Side-chain replacements in a nanobody against a DUF3108 protein

The target was a DUF3108 domain-containing protein from Saccharospirillaceae. The site combined a hydrophobic helical patch with neighbouring strands and loops that carried several arginines.

Target sequence: MKLISIGLLGLLLSTGSTAANWDLMGTARDPETGSLIYREFHRVNINSDNSKTRVVEYRDEDDELMVIKTLVTPEGRPYLPELEWDDRIQSSTIIGRFNEGIYQQRIDRPDGNTVERAQLSDLQNTVLDAGFDQYLQDRMTDIIDNGRIDFDFLSLGAGRTYAFTAQLQSLNDNTIEVRVAPRSAIIRFFVDPIDLVYDRETLALQRYQGITNFRRDGSIVNAIIEYEYLTNNSTEG

Starting nanobody (VHH) sequence: DVQLVESGGGLVQPGGSLRLSCAASESIFRGALMAWYRQGPGEQRELVAVISDVGKTLYADSVKGRFTISRDNAKNMVYLLMSNLRPEDTAVYYCNRLDSEPWGQGTQVTVSS

Predicted structure:
């Protein structure tokens, strides 16, 4: 039997998630009402082999944990991280792995499991969602100089890639504004663009407006996400 | 493999109606733009209609006003209600995610005068 006082131990454990442990926080709000939807807390560690591990905790408006996302980004594959998405509300997981040119996702839910895979031929221009920020940062000079770039986006839910553009919208003294949209005119009819604001000096992502990885009442949630960096520099996203 | 099962085709007189159904796995269906295509004899496969997960639709001009695409997200089903059918609507009809492979077997629709 555990003889430890639950009340005292619970108090000590509840202080374990301090702001000092996080590198950045995103606050997601409804674009029309401004109501808080969730916060996301990111921690990034560079491993001894120069791979990066990013842990993201998604917490609802009551600060309760909804999802833990873990990304492992090898040095030679910066835009296609391996993924774990642990949805504690729906009791489901997504595990994404890359092996020999194939990105494979396994989705485990209480009512069944699925596996999808995509053959990838362009590892430098194919982007998973979390590799998205790093990709645009690395390509920002091209976006500024050429006004746009084209890339392939790997959709986790679809298990395939889609052609996208990132197009310069505004370049001012302090910020760079970029719009990301599908290249297909048919898909653009259905899918709203993503609007991004970067700090011009550091290339840190300041604001994201667009679709999220969450659903409410069966519909994809759109949000404006504003990022606060809890260290004195913009670390890679 | 991706599993898509089309059904509901058949032989119908001009001016008649048919309702096609498409059963898709959750992994195909969730959050996807779902579409109906058709391929007539000796023709290329062509897009007929698209529907988003929230019910927004887009139709080919040749079927606009006669066909209605719909979906049931709880059952992972997509439907195509075809009205006022014409001989040129004769084709094998396929459903899929927009711009995706592989294809199901499709369902034959034959409109004979």
């Amino acid at each position: 039997m555990k003889l430890i006082s639950i009340g005292l131990l619970g108090l000590l454990l509840s202080t374990g998630s301090t702001a000092a442990n996080w590198d950045l926080m995103g606050t997601a709000r409804d674009p029309e009402t401004g109501s808080l939807i969730y916060r996301e807390f990111h921690r990034v560690n560079i491993n001894s082999d120069n791979s990066k591990t990013r842990v993201v905790e998604y917490r609802d408006e009551d600060d309760e944990l909804m999802v833990i996302k873990t990304l492992v980004t090898p040095e030679g594959r910066p835009y296609l991280p391996e993924l774990e998405w642990d949805d504690r509300i729906q009791s489901s997981t997504i595990i994404g792995r890359f092996n020999e040119g194939i990105y494979q996702q396994r989705i485990d839910r209480p009512d069944g499991n699925t596996v999808e895979r995509a053959q990838l031929s362009d590892l430098q221009n194919t982007v998973l969602d979390a590799g998205f920020d790093q990709y645009l940062q690395d390509r920002m000079t091209d976006i500024i100089d050429n006004g746009r770039i084209d890339f392939d986006f790997l959709s986790l839910g679809a298990g395939r890639t889609y052609a996208f553009t990132a197009q310069l919208q505004s370049l001012n003294d302090n910020t760079i504004e970029v719009r990301v949209a599908p290249r297909s005119a048919i898909i653009r009819f259905f899918v709203d663009p993503i609007d991004l604001v970067y700090d011009r000096e550091t290339l840190a992502l300041q604001r994201y407006q667009g679709i999220t990885n969450f659903r409410r009442d069966g519909s994809i949630v759109n949000a404006i996400i504003e990022y606060e960096y809890l260290t004195n520099n913009s670390t890679e996203g | 493999d991706v599993q898509l099962v089309e059904s509901g085709g058949g032989l119908v007189q001009p001016g008649g109606s048919l309702r096609l159904s498409c059963a898709a796995s959750e992994s195909i269906f969730r959050g996807a733009l779902m579409a109906w295509y058709r391929q007539g004899p000796g023709e290329q496969r062509e897009l007929v209609a698209v529907i988003s997960d929230v019910g927004k639709t887009l139709y080919a001009d040749s079927v606009k006003g006669r066909f209605t695409i719909s979906r049931d997200n709880a059952k992972n089903m997509v439907y195509l209600l075809m009205s006022n059918l014409r001989p040129e609507d004769t084709a094998v009809y396929y459903c899929n995610r927009l711009d995706s492979e592989p294809w199901g077997q499709g369902t034959q629709v034959t409109v004979s005068s």

Every structure and effect described here came from computational prediction of the complex, and none was measured. Residues are numbered sequentially along each chain, without an antibody numbering scheme.

In the starting model, binder residues L33 in CDR1 and V50, S52, K56 and L58 in CDR2 gathered around target F190. Binder D53 formed a salt bridge with target R215, while CDR3 reached target A158, R160 and I186. Each candidate was compared with the parent sequence, meaning the best design up to that point, and its replacements were kept only if it improved on that parent.

1. L33A with D99Q was predicted to bind far worse. Binder L33 had rested against target F190, and the backbone of D99 had hydrogen-bonded to target R160. Alanine would cover less of the phenyl ring, but the candidate could not be placed reliably on the target, so the cause remained uncertain.

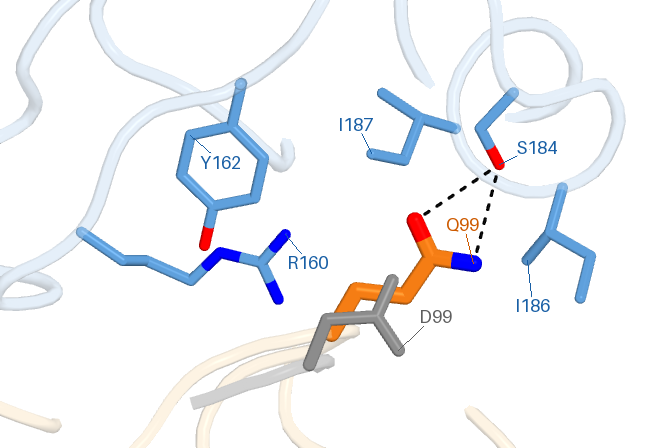
The binder's D99Q replacement near target R160, S184 and I187, with the old side chain in gray, the new one in orange and target residues in blue. Here and below, any dashes link polar atoms that lie close in one sampled model; the text goes by what most predictions agree on, which may be fewer bonds.

2. R30Q with L33I was expected to reduce affinity sharply. Binder R30 had lain against the like-charged target R109, whereas glutamine found no consistent partner. I33 still met target F190, but CDR2 lost the D53 salt bridge and the contact of V54 with target S219, which may have outweighed any relief of repulsion.

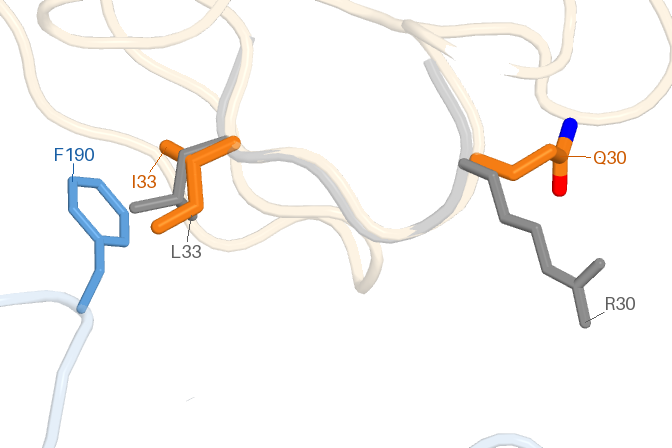
R30Q and L33I with target F190, the old binder superimposed on the new pose.

3. S27T with L58D gave a much poorer predicted binder. S27 in CDR1 had only grazed target T114, while L58 had leaned on target F189 and F190. No dependable pose emerged, but putting a carboxylate against those aromatic rings seemed the likelier problem.

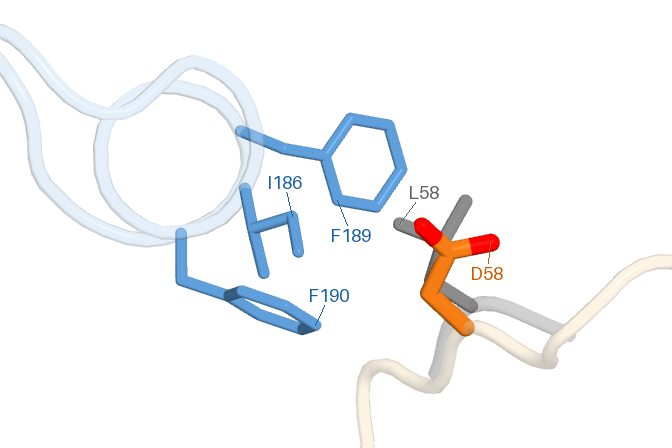
L58D beside target I186, F189 and F190.

4. S52I with D99S was predicted to be severely damaging. Binder S52 had sat against target F190, where a branched isoleucine might not fit. D99 had bonded to target R160 through its backbone, which serine could in principle also do. With the new binding mode uncertain, neither idea could be checked.

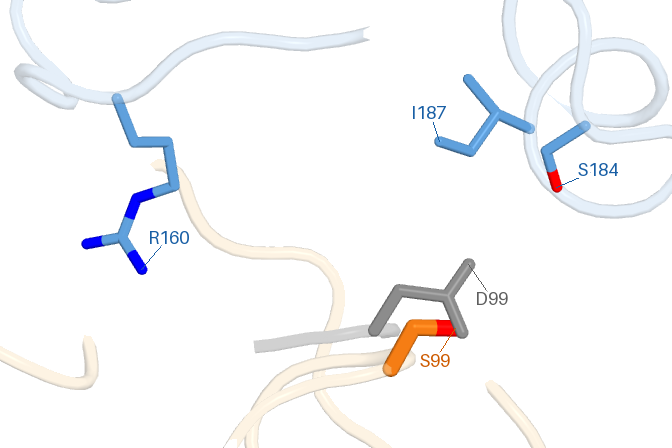
D99S near target R160, S184 and I187.

5. L98V with S100D was predicted to bind better, and both CDR3 replacements entered the parent sequence. L98 had contacted target I186; valine reached both I186 and I187 and made a backbone hydrogen bond to target R160. D100 settled against R160, which serine had hardly reached, and binder D99 gained a hydrogen bond to target S184. A shorter hydrophobe and an acid near arginine apparently seated the loop better, although binder V54 and R97 lost their packing against target S219 and A158, respectively.

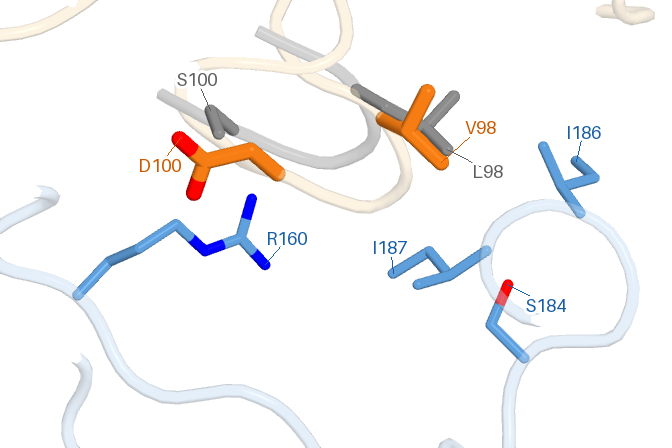
L98V and S100D with target R160, S184, I186 and I187.

6. T57Y with V98E was expected to reduce affinity. Binder position 57 stayed at the fringe of target F189 and F190. E98 still contacted target I186 and I187 and took over the hydrogen bond to S184 from binder D99, but lacked valine's backbone bond to target R160. Holding a charge beside the isoleucines probably carried a desolvation cost too.

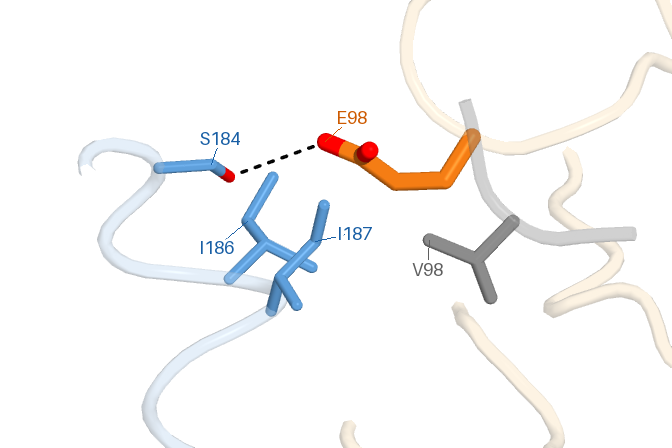
V98E beside target S184, I186 and I187.

7. D53Y with V98R was predicted to destabilize the complex greatly. Tyrosine removed the charge that had paired with target R215, and arginine put a long cation where valine had met target I186 and I187, close to R160. Either could have been responsible, and the model offered no trustworthy pose to distinguish them.

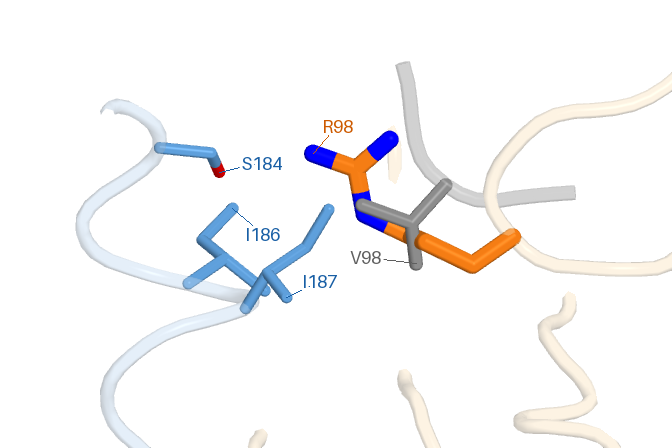
V98R with target S184, I186 and I187.

8. R30S with L58G was predicted to bind much worse. Serine removed the positive charge near target R109, but glycine deleted the side chain that had covered target F189 and F190. The binder's placement was again unresolved. Together with candidate 3, this suggested that L58 mattered, although it was never replaced alone.

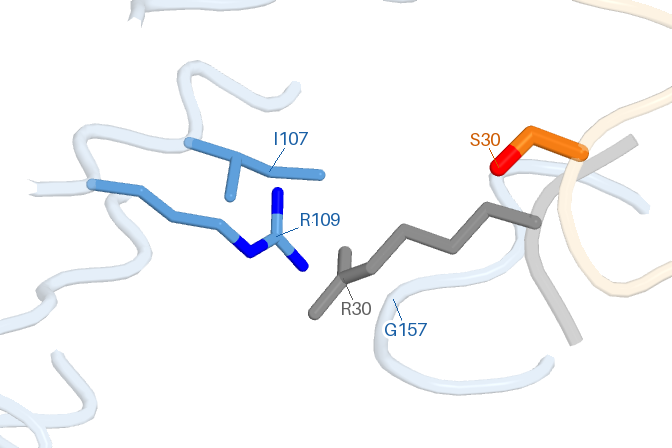
R30S near target I107, R109 and G157.

9. R30L with V54T was expected to enhance affinity, and the pair was carried forward. The repulsion between binder R30 and target R109 disappeared, and the backbones of L30 and S27 now hydrogen-bonded to target R117. T54, like valine before it, only skimmed the loop around target R215 and G218. The contacts therefore pointed to CDR1, which may have settled more readily on this basic surface without its arginine.

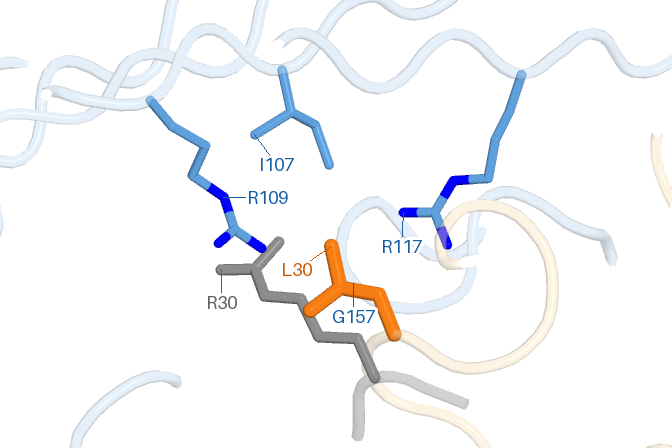
R30L among target I107, R109, R117 and G157.

10. S27W with G31N made a far poorer predicted binder. N31 hydrogen-bonded to the backbone of target G157, which glycine had merely brushed. However, W27 lay against target E116 and G159 instead of R117, the binder shifted, and the backbone bonds from positions 27 and 30 to R117 were lost. Tryptophan was plausibly too large for the earlier arrangement.

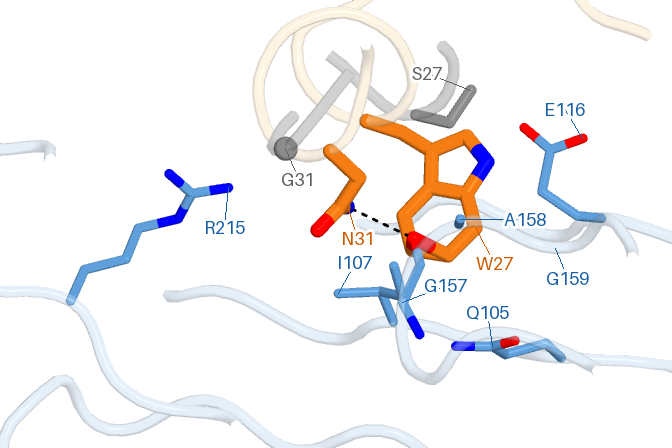
S27W and G31N with target E116, G157, A158 and G159, the old binder superimposed on the new pose.

11. S27Y with D100W was predicted to be highly damaging. Y27 gave up target R117 for a glancing contact with E116, and W100 lay on target G157 and A158 instead of R160. The binder moved, losing the salt bridge from its E26 to target R109 and the hydrogen bonds from L30 to target R117 and from R97 to target A158. Aromatic bulk at either position may have displaced the loops.

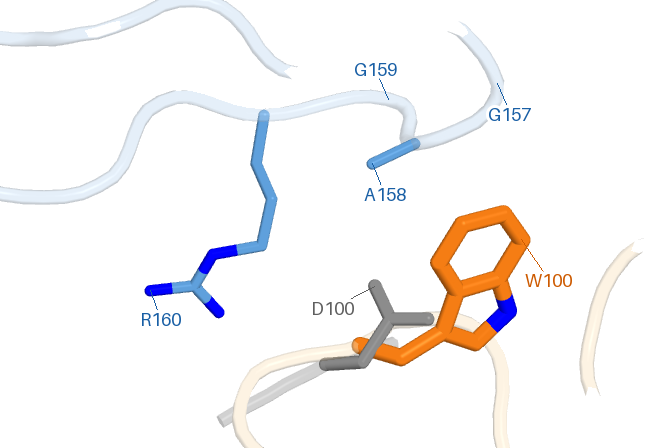
D100W near target G157, A158 and R160, with the old binder overlaid on the new pose.

12. D53S with T54S was expected to reduce affinity substantially. Neither serine held a steady contact, so the salt bridge to target R215 was gone. CDR1 also lost its bonds to target R109 and R117, and a new salt bridge between binder D100 and target R160 did not compensate. D53 may thus have helped to orient the whole nanobody.

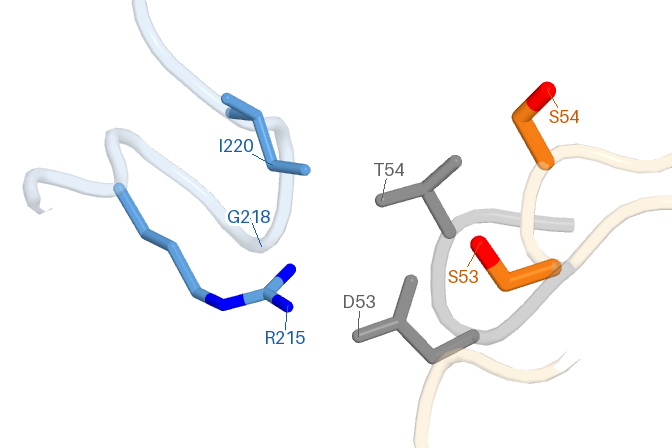
D53S and T54S beside target R215, G218 and I220.

13. G31N with K56R was predicted to be advantageous, and this candidate became the parent sequence. N31 turned glycine's faint contact with target G157 into packing and a hydrogen bond to its backbone. R56 kept lysine's bond to the backbone of target F189 and its contact with F190, although it no longer packed against F189. The new bond offered a reasonable explanation, without excluding a contribution from arginine, and the result implicated S27W in the outcome of candidate 10.

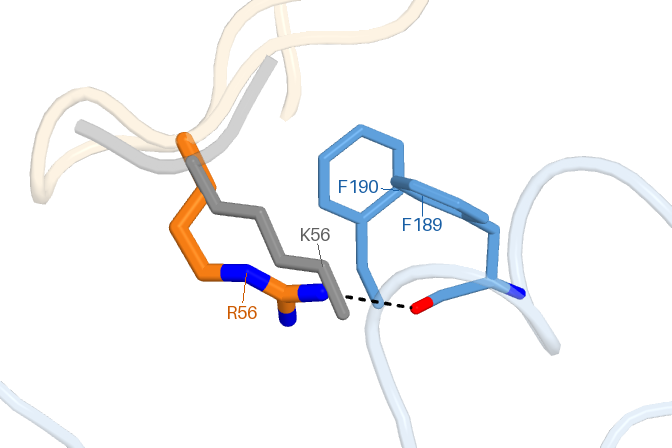
K56R next to target F189 and F190.

14. V50I with R56S was predicted to destabilize the complex markedly. I50 added target I186 to its contact with F190, and binder N31 gained a hydrogen bond to target R215. S56 still touched F190 but no longer bonded to the F189 backbone, and binder E26 slipped off target V115. The reach of a long donor at position 56 may have mattered more than the added contacts.

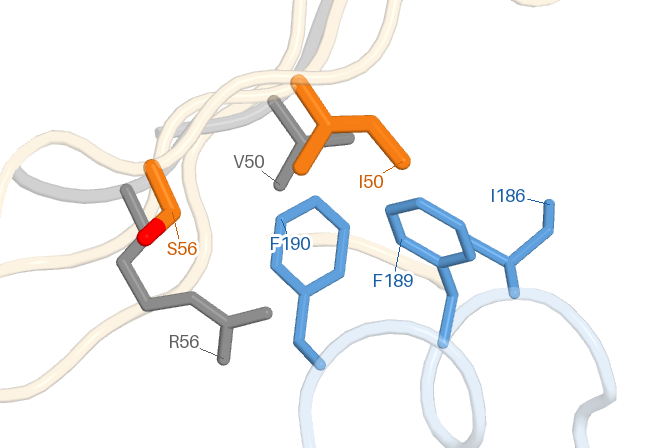
V50I and R56S with target I186, F189 and F190.

15. D53S with T54E was predicted to bind far worse. S53 again lost target R215, and E54 only grazed target G218, so an acid one position along did not restore the salt bridge. In CDR1, E26 lost target R109 and V115, and S27 came away from target R117, echoing the distant losses in candidate 12.

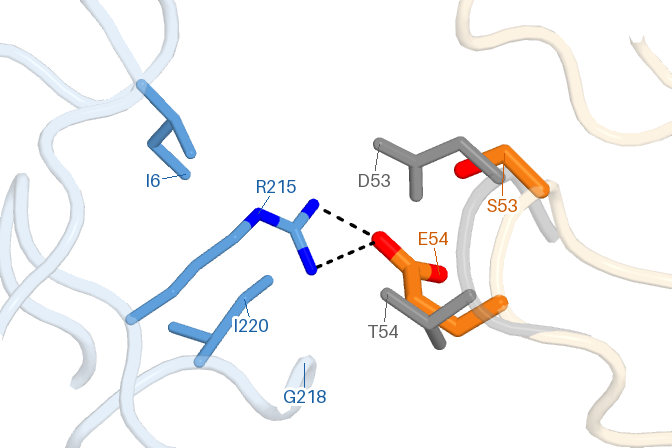
D53S and T54E near target I6, R215, G218 and I220.

16. L30S with R56K was expected to reduce affinity greatly. The restored lysine bonded to the target F189 backbone and lay against F189 and F190, as it had earlier. S30 lost both the packing and the backbone bond that leucine had made with target R117, while binder E26, S27 and N31 lost contacts with target V115, R117 and G157, respectively. Leucine's side chain had probably helped to hold CDR1 in place.

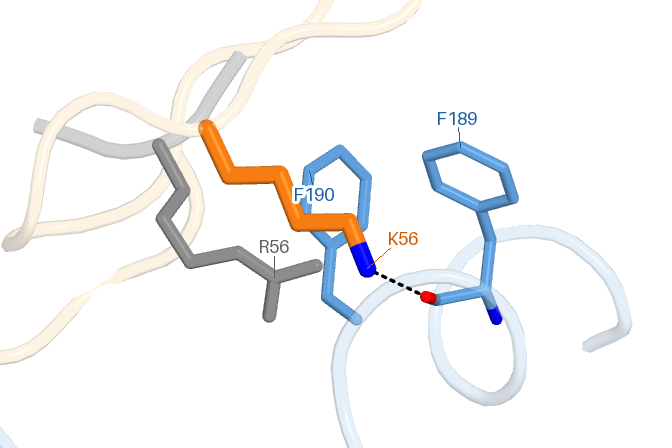
R56K beside target F189 and F190.

17. T54S with D100Y yielded a much poorer predicted binder. Position 54 remained peripheral, Y100 kept aspartate's contact with target R160 and added a hydrogen bond, and binder V50 gained target I186. Only the packing of binder S27 against target R117 was lost. The contacts did not explain so large an effect, though removing a negative charge near R160 may have contributed.

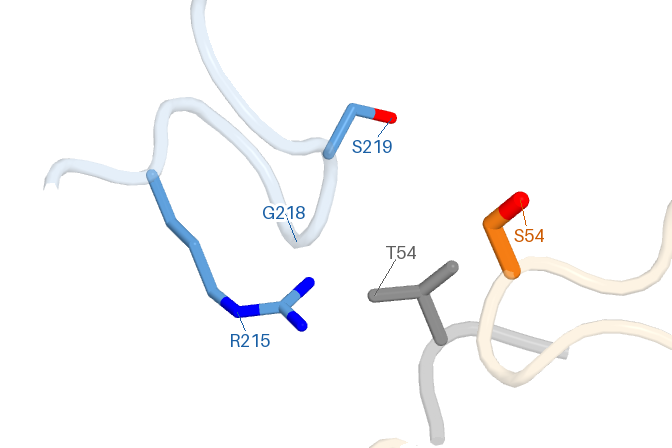
T54S with target R215, G218 and S219.

The best design overall was candidate 13, carrying R30L, G31N, V54T, K56R, L98V and S100D. It was predicted to bind far better than the starting nanobody, and its interface was modelled with confidence.

Final sequence: DVQLVESGGGLVQPGGSLRLSCAASESIFLNALMAWYRQGPGEQRELVAVISDTGRTLYADSVKGRFTISRDNAKNMVYLLMSNLRPEDTAVYYCNRVDDEPWGQGTQVTVSS

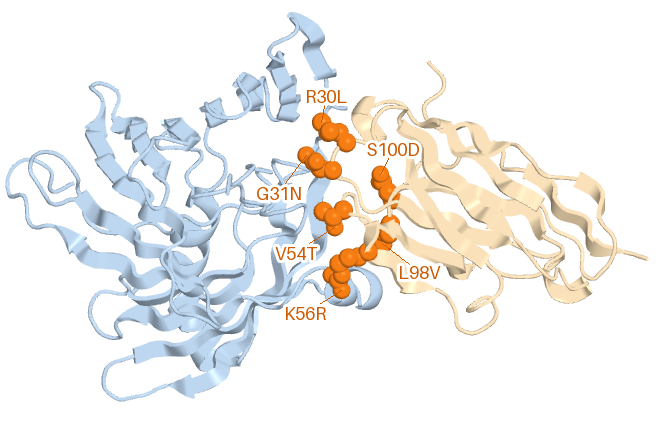
The whole final complex, with the target in pale blue, the binder in pale orange and side chains that differ from the start as orange spheres.

The predictions favored a binder that covered the target's hydrophobic helix while engaging the surrounding arginines. Because replacements came in pairs, the preferences at single positions remain inferences. Binder L33, V50, S52 and L58 enclosed target F190, while framework L47 met I186 and V98 met both I186 and I187. This patch appeared to suit aliphatic side chains, with a small residue at 52 and a compact, uncharged one at 98. At its edge, a long donor at binder position 56, arginine or lysine, reached the target F189 backbone.

Around that core, the favored binder had acids facing the target's arginines: D53 at R215, E26 at R109 and D100 at R160. A small S27 and a hydrophobic L30 lay against target R117, and N31 and D99 supplied hydrogen bonds to target G157 and S184. The predictions disfavored candidates with large aromatics at 27 or 100, charge at 98, serine at 30 or 56, or the loss of L33, D53 or L58. A new local contact was seldom enough when established contacts elsewhere were given up.